The target is the Plasmid pRiA4b Orf3-like domain-containing protein from Hyphomicrobiales.

Target sequence: MTISLRIEIIGIEPLIWRNVIVPSDIALDELHSVIQGAMAWQDYHLHEFNIMNQTYGIPESDEFGSEEASLDERNVLLKPLVNNGDEFIYIYDFGDNWRHKIVVENIQNDKSDPYNPVIPLCVGGERATPPEDCGGIYNYPNFVTSLKDRNHPEHKQNMKWSNAFQPEIFSISQATALIACLYVRCFEKKGKQLV

Starting nanobody, numbered sequentially along the chain: DVQLVESGGGLVQPGGSLRLSCAASGDTSSIVRMGWYRQAPGKQRELVATITKGGDIEYADSVKGRFTISRDNAKNTVYLQMNSLRPEDTAVYYCNARLEIRREGLINYWGQGTLVTVSS

All structures and outcomes here are computed predictions, and none has been tested by experiment.

## Step 1: Gly54Leu

What is the effect of Gly54Leu on binding to the target?

Result: Negative, by prediction. The starting design remains the template, the best design so far and the one each step builds on.

In the binder's CDR2 loop, Gly54 makes a backbone-to-backbone hydrogen bond with target Gly95. With leucine there, the complex cannot be modelled confidently. Two backbones this close may leave no room for a side chain.

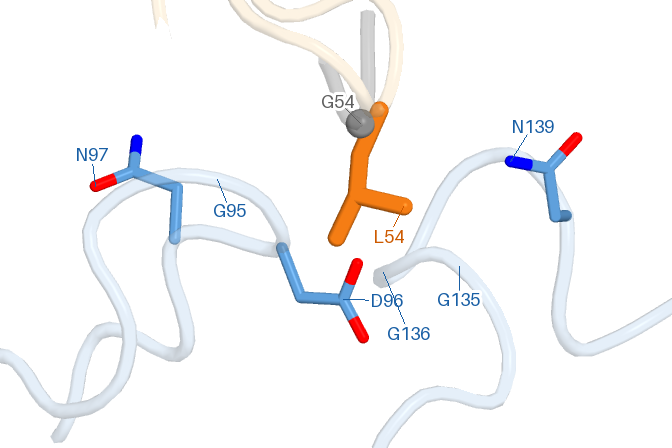
Gly54Leu overlaid on the template's pose near target Gly95, Asp96 and Asn97, with the old side chain gray, the new one orange and target residues blue. Throughout, dashed lines are the polar contacts of just the one model drawn; the text counts only contacts that most of the models share.

## Step 2: Gly105Thr

Suppose we swap in Gly105Thr. Is that an upgrade?

Result: No, a predicted downgrade, so the template stands.

Gly105, in the binder's CDR3, only grazes target Leu46 and Ile58, and the threonine variant finds no reliable binding position. Such light contacts don't explain the loss, though threonine's branch next to the backbone might restrict the loop's shape.

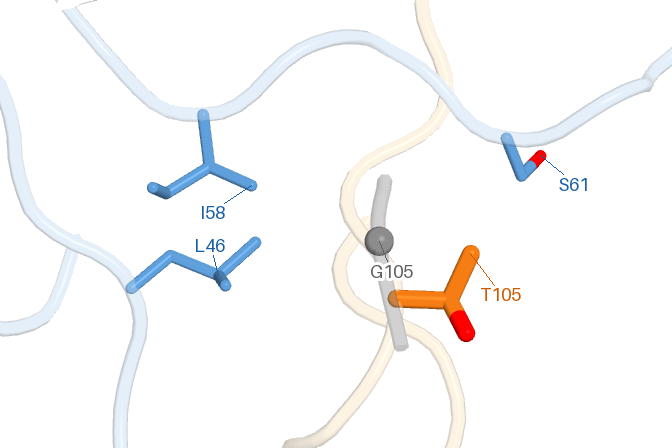
Gly105Thr beside target Leu46, Ile58 and Ser61.

## Step 3: Asp56Leu/Arg98Gln/Asn108Lys

What is the binding consequence of Asp56Leu/Arg98Gln/Asn108Lys?

Result: Decline, as modelled. None of the edits is kept.

In CDR2, Asp56 hydrogen-bonds to target Asn97 and rests against Tyr138. In CDR3, Arg98 forms a salt bridge with target Glu60, and Asn108 hydrogen-bonds to the target's Ser61 backbone. The variant's placement is uncertain. Leucine's side chain cannot hydrogen-bond and glutamine has no charge, but no single edit can be blamed.

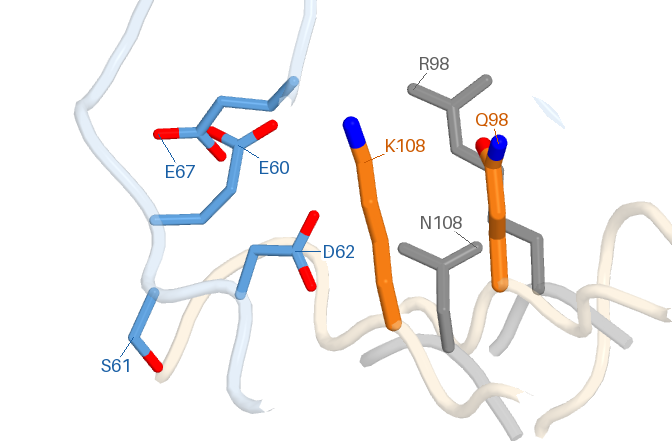
Asn108Lys and Arg98Gln near target Glu60, Ser61 and Asp62.

## Step 4: Gly55Leu/Gly105Phe/Leu106Phe

Does Gly55Leu/Gly105Phe/Leu106Phe make the binder stick better?

Result: No, binding is predicted to worsen, and the template is unchanged.

The binder's Gly55 just brushes target Tyr138, and its Gly105 sits at the edge of target Leu46 and Ile58. Leu106, in CDR3, nestles against target Leu46, Glu60 and Phe94. All three edits add bulk, and no convincing complex emerges. Crowding at one or more sites is plausible.

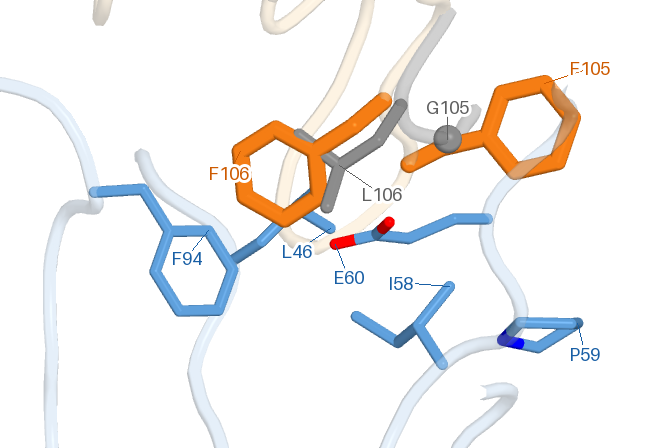
Leu106Phe and Gly105Phe overlaid on the template's pose near target Leu46, Ile58, Glu60 and Phe94.

## Step 5: Leu106Ser

How would you describe the impact of Leu106Ser on binding?

Result: Most likely negative, according to the prediction. Leucine stays.

Serine is small and polar, a poor substitute for a leucine that covers the target's hydrophobic Leu46 and Phe94. The variant has no dependable pose, which suggests that this nonpolar contact helps anchor CDR3.

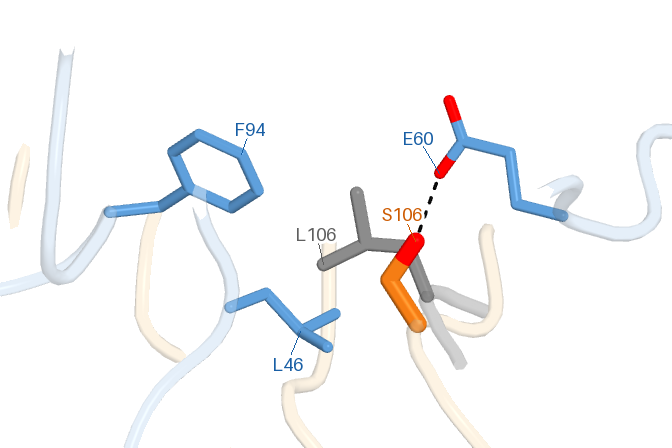
Leu106Ser with target Leu46, Glu60 and Phe94.

## Step 6: Val32Leu/Lys53Leu/Gly54Gln

What effect does Val32Leu/Lys53Leu/Gly54Gln have on binding?

Result: A negative one is predicted, so all three edits are dropped.

These binder residues converge on one target loop. Val32 in CDR1 lies against its Phe94 and Gly95, Lys53 in CDR2 against Gly95, and Gly54 supplies the backbone hydrogen bond. The variant cannot be placed with confidence. Losing Gly54 could be enough, as in step 1, so we learn little about the other two edits.

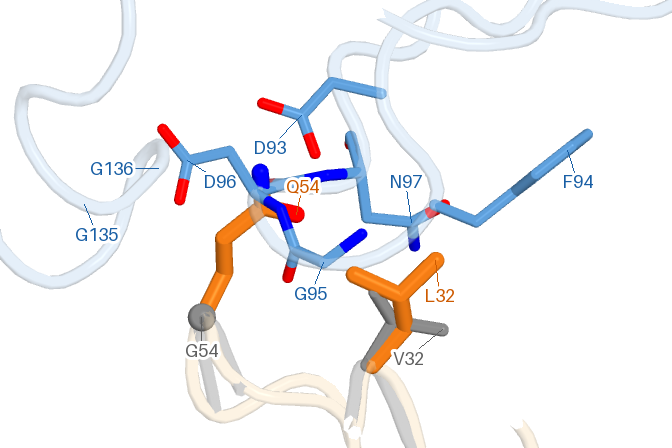
Gly54Gln and Val32Leu overlaid on the template's pose near target Phe94, Gly95 and Asn97.

## Step 7: Thr52Leu

Would swapping in Thr52Leu be an upgrade?

Result: Yes, a large predicted upgrade. This variant becomes the template.

Thr52, in CDR2, makes only glancing contact with target Phe94, Gly95 and Asn97. Leucine reaches farther and settles against Asn97, probably filling space that threonine leaves open. The gain comes even though the binder's Asn108 loses its hydrogen bond to the target's Ser61 backbone.

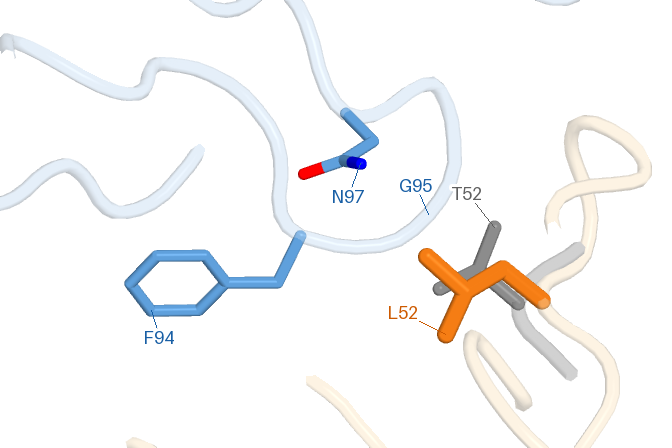
Thr52Leu with target Phe94, Gly95 and Asn97.

## Step 8: Asp56Gly/Arg102Gly/Glu104Arg

What verdict describes the binding consequence of Asp56Gly/Arg102Gly/Glu104Arg?

Result: Decline, and the predicted drop is steep. The template stands.

Glycine removes the side chain that Asp56 uses to meet target Asn97 and Tyr138. In CDR3, Arg102 holds target Asp43 through a salt bridge and a hydrogen bond to its backbone, while the binder's Glu104 has no lasting contact. The variant yields no trustworthy pose. Either glycine could be responsible, and the new arginine cannot be ruled out.

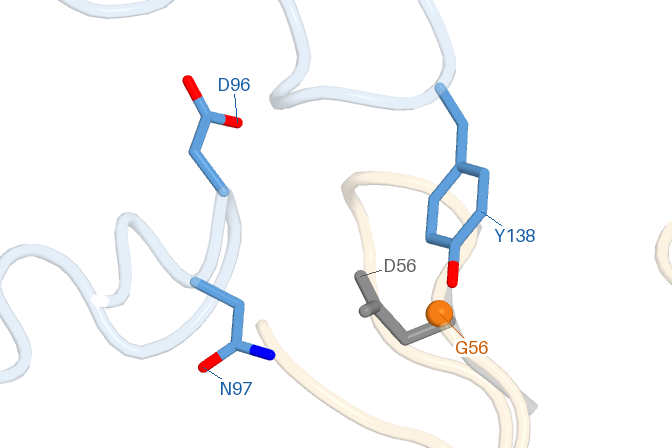
Asp56Gly near target Asp96, Asn97 and Tyr138.

## Step 9: Ser29Phe/Lys53Arg/Gly105Tyr

Does the binder hold on better with Ser29Phe/Lys53Arg/Gly105Tyr?

Result: Yes, predicted binding improves, and all three edits enter the template.

Arg53 keeps the lysine's contact with target Gly95 and adds salt bridges to target Asp93 and Asp96. Position 29, in CDR1, has no consistent contact before or after, and Tyr105 skims target Leu46 much as glycine does. Elsewhere, the binder's Arg103 gains contacts with target Tyr44, His45 and the Asp43 backbone. The salt bridges are a tempting explanation, but this step cannot separate the edits.

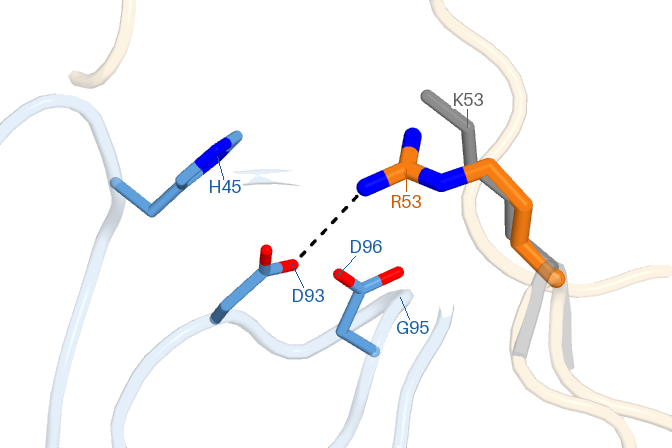
Lys53Arg with target Asp93, Gly95 and Asp96.

## Step 10: Leu106Trp

What impact does Leu106Trp have on binding?

Result: Most likely a strongly negative one, as computed. Leucine is retained.

The template's Leu106 fits against target Leu46 and Phe94, whereas tryptophan leaves the binder without a clear position. Together with the serine result, this suggests that the site needs a hydrophobic side chain of limited size.

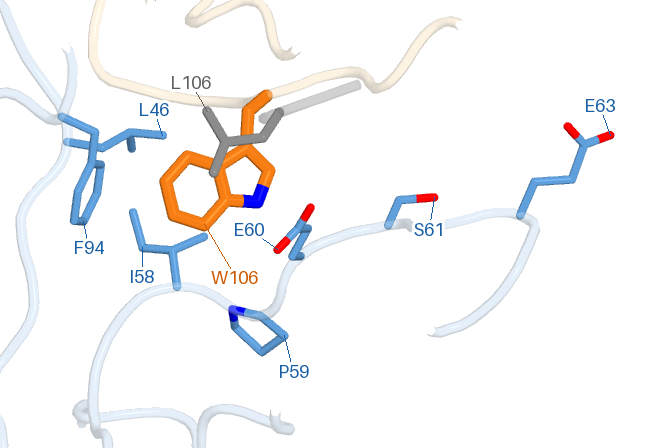
Leu106Trp among target Leu46, Glu60, Ser61 and Phe94.

## Step 11: Arg53Lys

What is the effect on binding of Arg53Lys?

Result: Neutral, in the prediction. The template keeps arginine.

Lysine still lies against target Gly95 but loses the salt bridges to target Asp93 and Asp96. Those bridges therefore seem to add little, perhaps because both side chains offer positive charge near the acidic loop. The gain in step 9 more likely involves Phe29, Tyr105 or both.

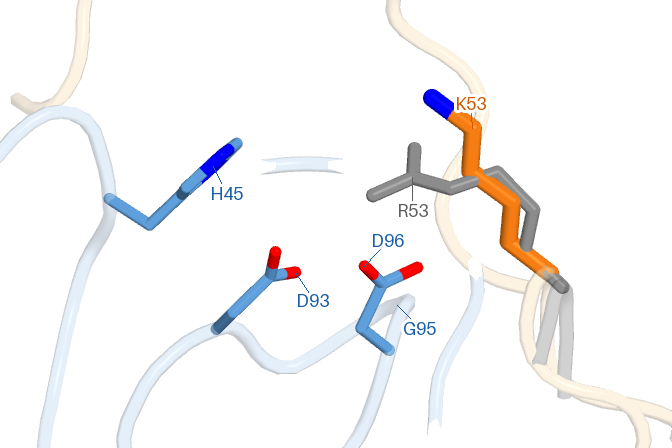
Arg53Lys beside target Asp93, Gly95 and Asp96.

## Step 12: Arg103Gly

Suppose the binder carries Arg103Gly. Is that an upgrade?

Result: Yes, a predicted upgrade, and it joins the template.

Arg103, in CDR3, hydrogen-bonds to the target's Asp43 backbone and leans on its Asp43, Tyr44 and His45. Glycine only brushes target Tyr44, His45 and Leu46. Losing contacts doesn't explain a gain, but glycine may let the loop settle with less strain.

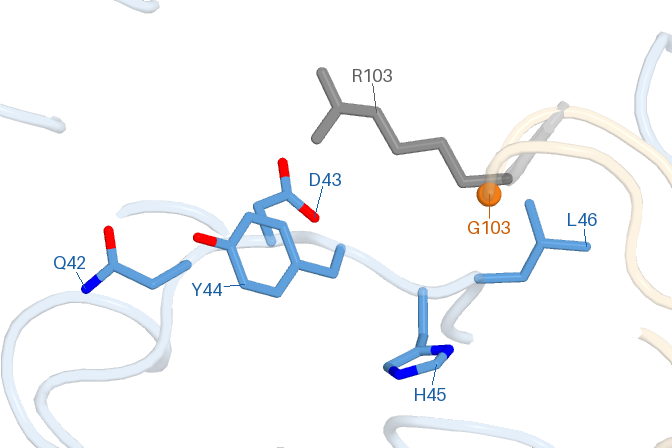
Arg103Gly near target Asp43, Tyr44, His45 and Leu46.

## Step 13: Gly103Arg/Tyr105Ser/Asn108Asp

What follows for binding from Gly103Arg/Tyr105Ser/Asn108Asp?

Result: Decline is the prediction, and the edits are discarded.

Arg103 regains its contacts and forms a salt bridge with target Asp43, but also sits near the like charge of target Lys189. Position 105 trades tyrosine's contact with target Ser61 for serine's with Glu60. The template's Asn108 hydrogen-bonds to target Glu63, whereas aspartate loses that bond and only grazes target Phe64 and Gly65, possibly repelled by this acidic stretch. Step 12 makes the arginine a suspect, though all three may contribute.

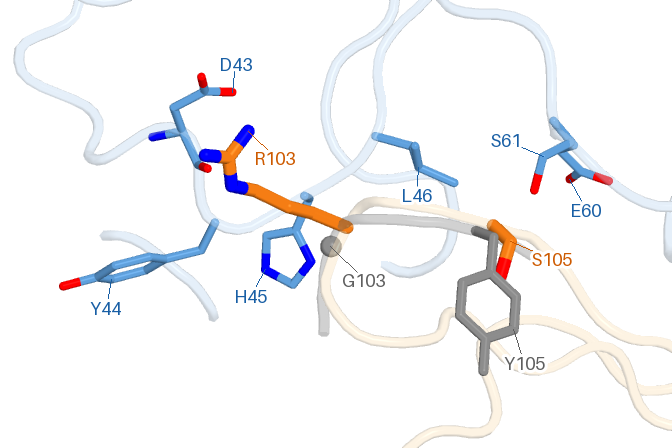
Gly103Arg and Tyr105Ser with target Asp43, Tyr44, His45, Glu60 and Ser61.

## Step 14: Leu52Phe

Does Leu52Phe help the binder stick to the target?

Result: No, modelled binding gets much worse. Leu52 stays.

Both side chains rest against target Asn97, so the contacts alone don't account for the drop. A rigid ring may be too bulky for a space that leucine fills better than threonine.

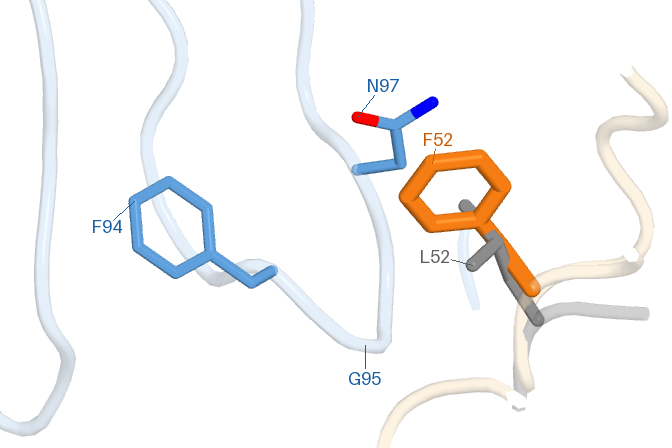
Leu52Phe with target Phe94, Gly95 and Asn97.

## Step 15: Leu52Asn/Arg53Glu/Leu106Ile

How would you describe the impact of Leu52Asn/Arg53Glu/Leu106Ile?

Result: Most likely very negative, the prediction says. The template is unchanged.

Asparagine makes the contact with target Asn97 polar, and glutamate puts negative charge where Arg53 pairs with target Asp93 and Asp96. Isoleucine reshapes position 106, where leucine meets target Leu46 and Phe94 and shares a backbone hydrogen bond with target Ser61. No credible pose results. Charge repulsion is a reasonable guess, but the edits are not tested separately.

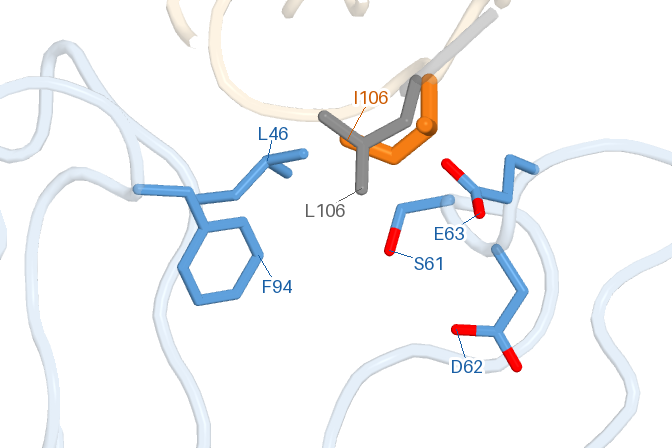
Leu106Ile overlaid on the template's pose near target Leu46, Ser61 and Phe94.

## What this target wants

The best design comes from step 12 and carries Ser29Phe/Thr52Leu/Lys53Arg/Arg103Gly/Gly105Tyr. It is predicted to bind far better than the start, with a confidently modelled interface.

Final sequence: DVQLVESGGGLVQPGGSLRLSCAASGDTFSIVRMGWYRQAPGKQRELVATILRGGDIEYADSVKGRFTISRDNAKNTVYLQMNSLRPEDTAVYYCNARLEIRGEYLINYWGQGTLVTVSS

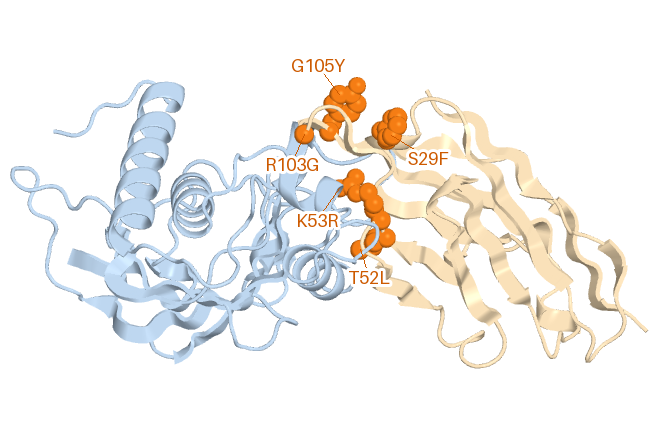
The final complex, with the target pale blue, the binder pale orange and side chains that differ from the start as orange spheres.

In CDR2, the predictions favor a close fit to the target loop from Asp93 to Asn97: leucine at 52, arginine or lysine at 53, and glycine at 54 for the backbone bond to target Gly95. The binder's Asp56 meets target Asn97 and Tyr138, and its Val32 adds contact with target Gly95, though neither is edited alone.

In CDR3, they favor leucine at 106 against target Leu46 and Phe94, and glycine over arginine at 103. Tyr105 rests on target Ser61, but its benefit is not separated from that of the binder's Phe29. Polar side chains complete the modelled interface: the unedited Glu100 hydrogen-bonds to target His45 and the Leu46 backbone, while Arg98 and Asn108 both engage target Glu63.

The predictions argue against a large side chain at binder position 54, phenylalanine at 52, threonine at 105, and serine or tryptophan at 106. More tentatively, they disfavor negative charge at 53 or 108, both of which face acidic target residues.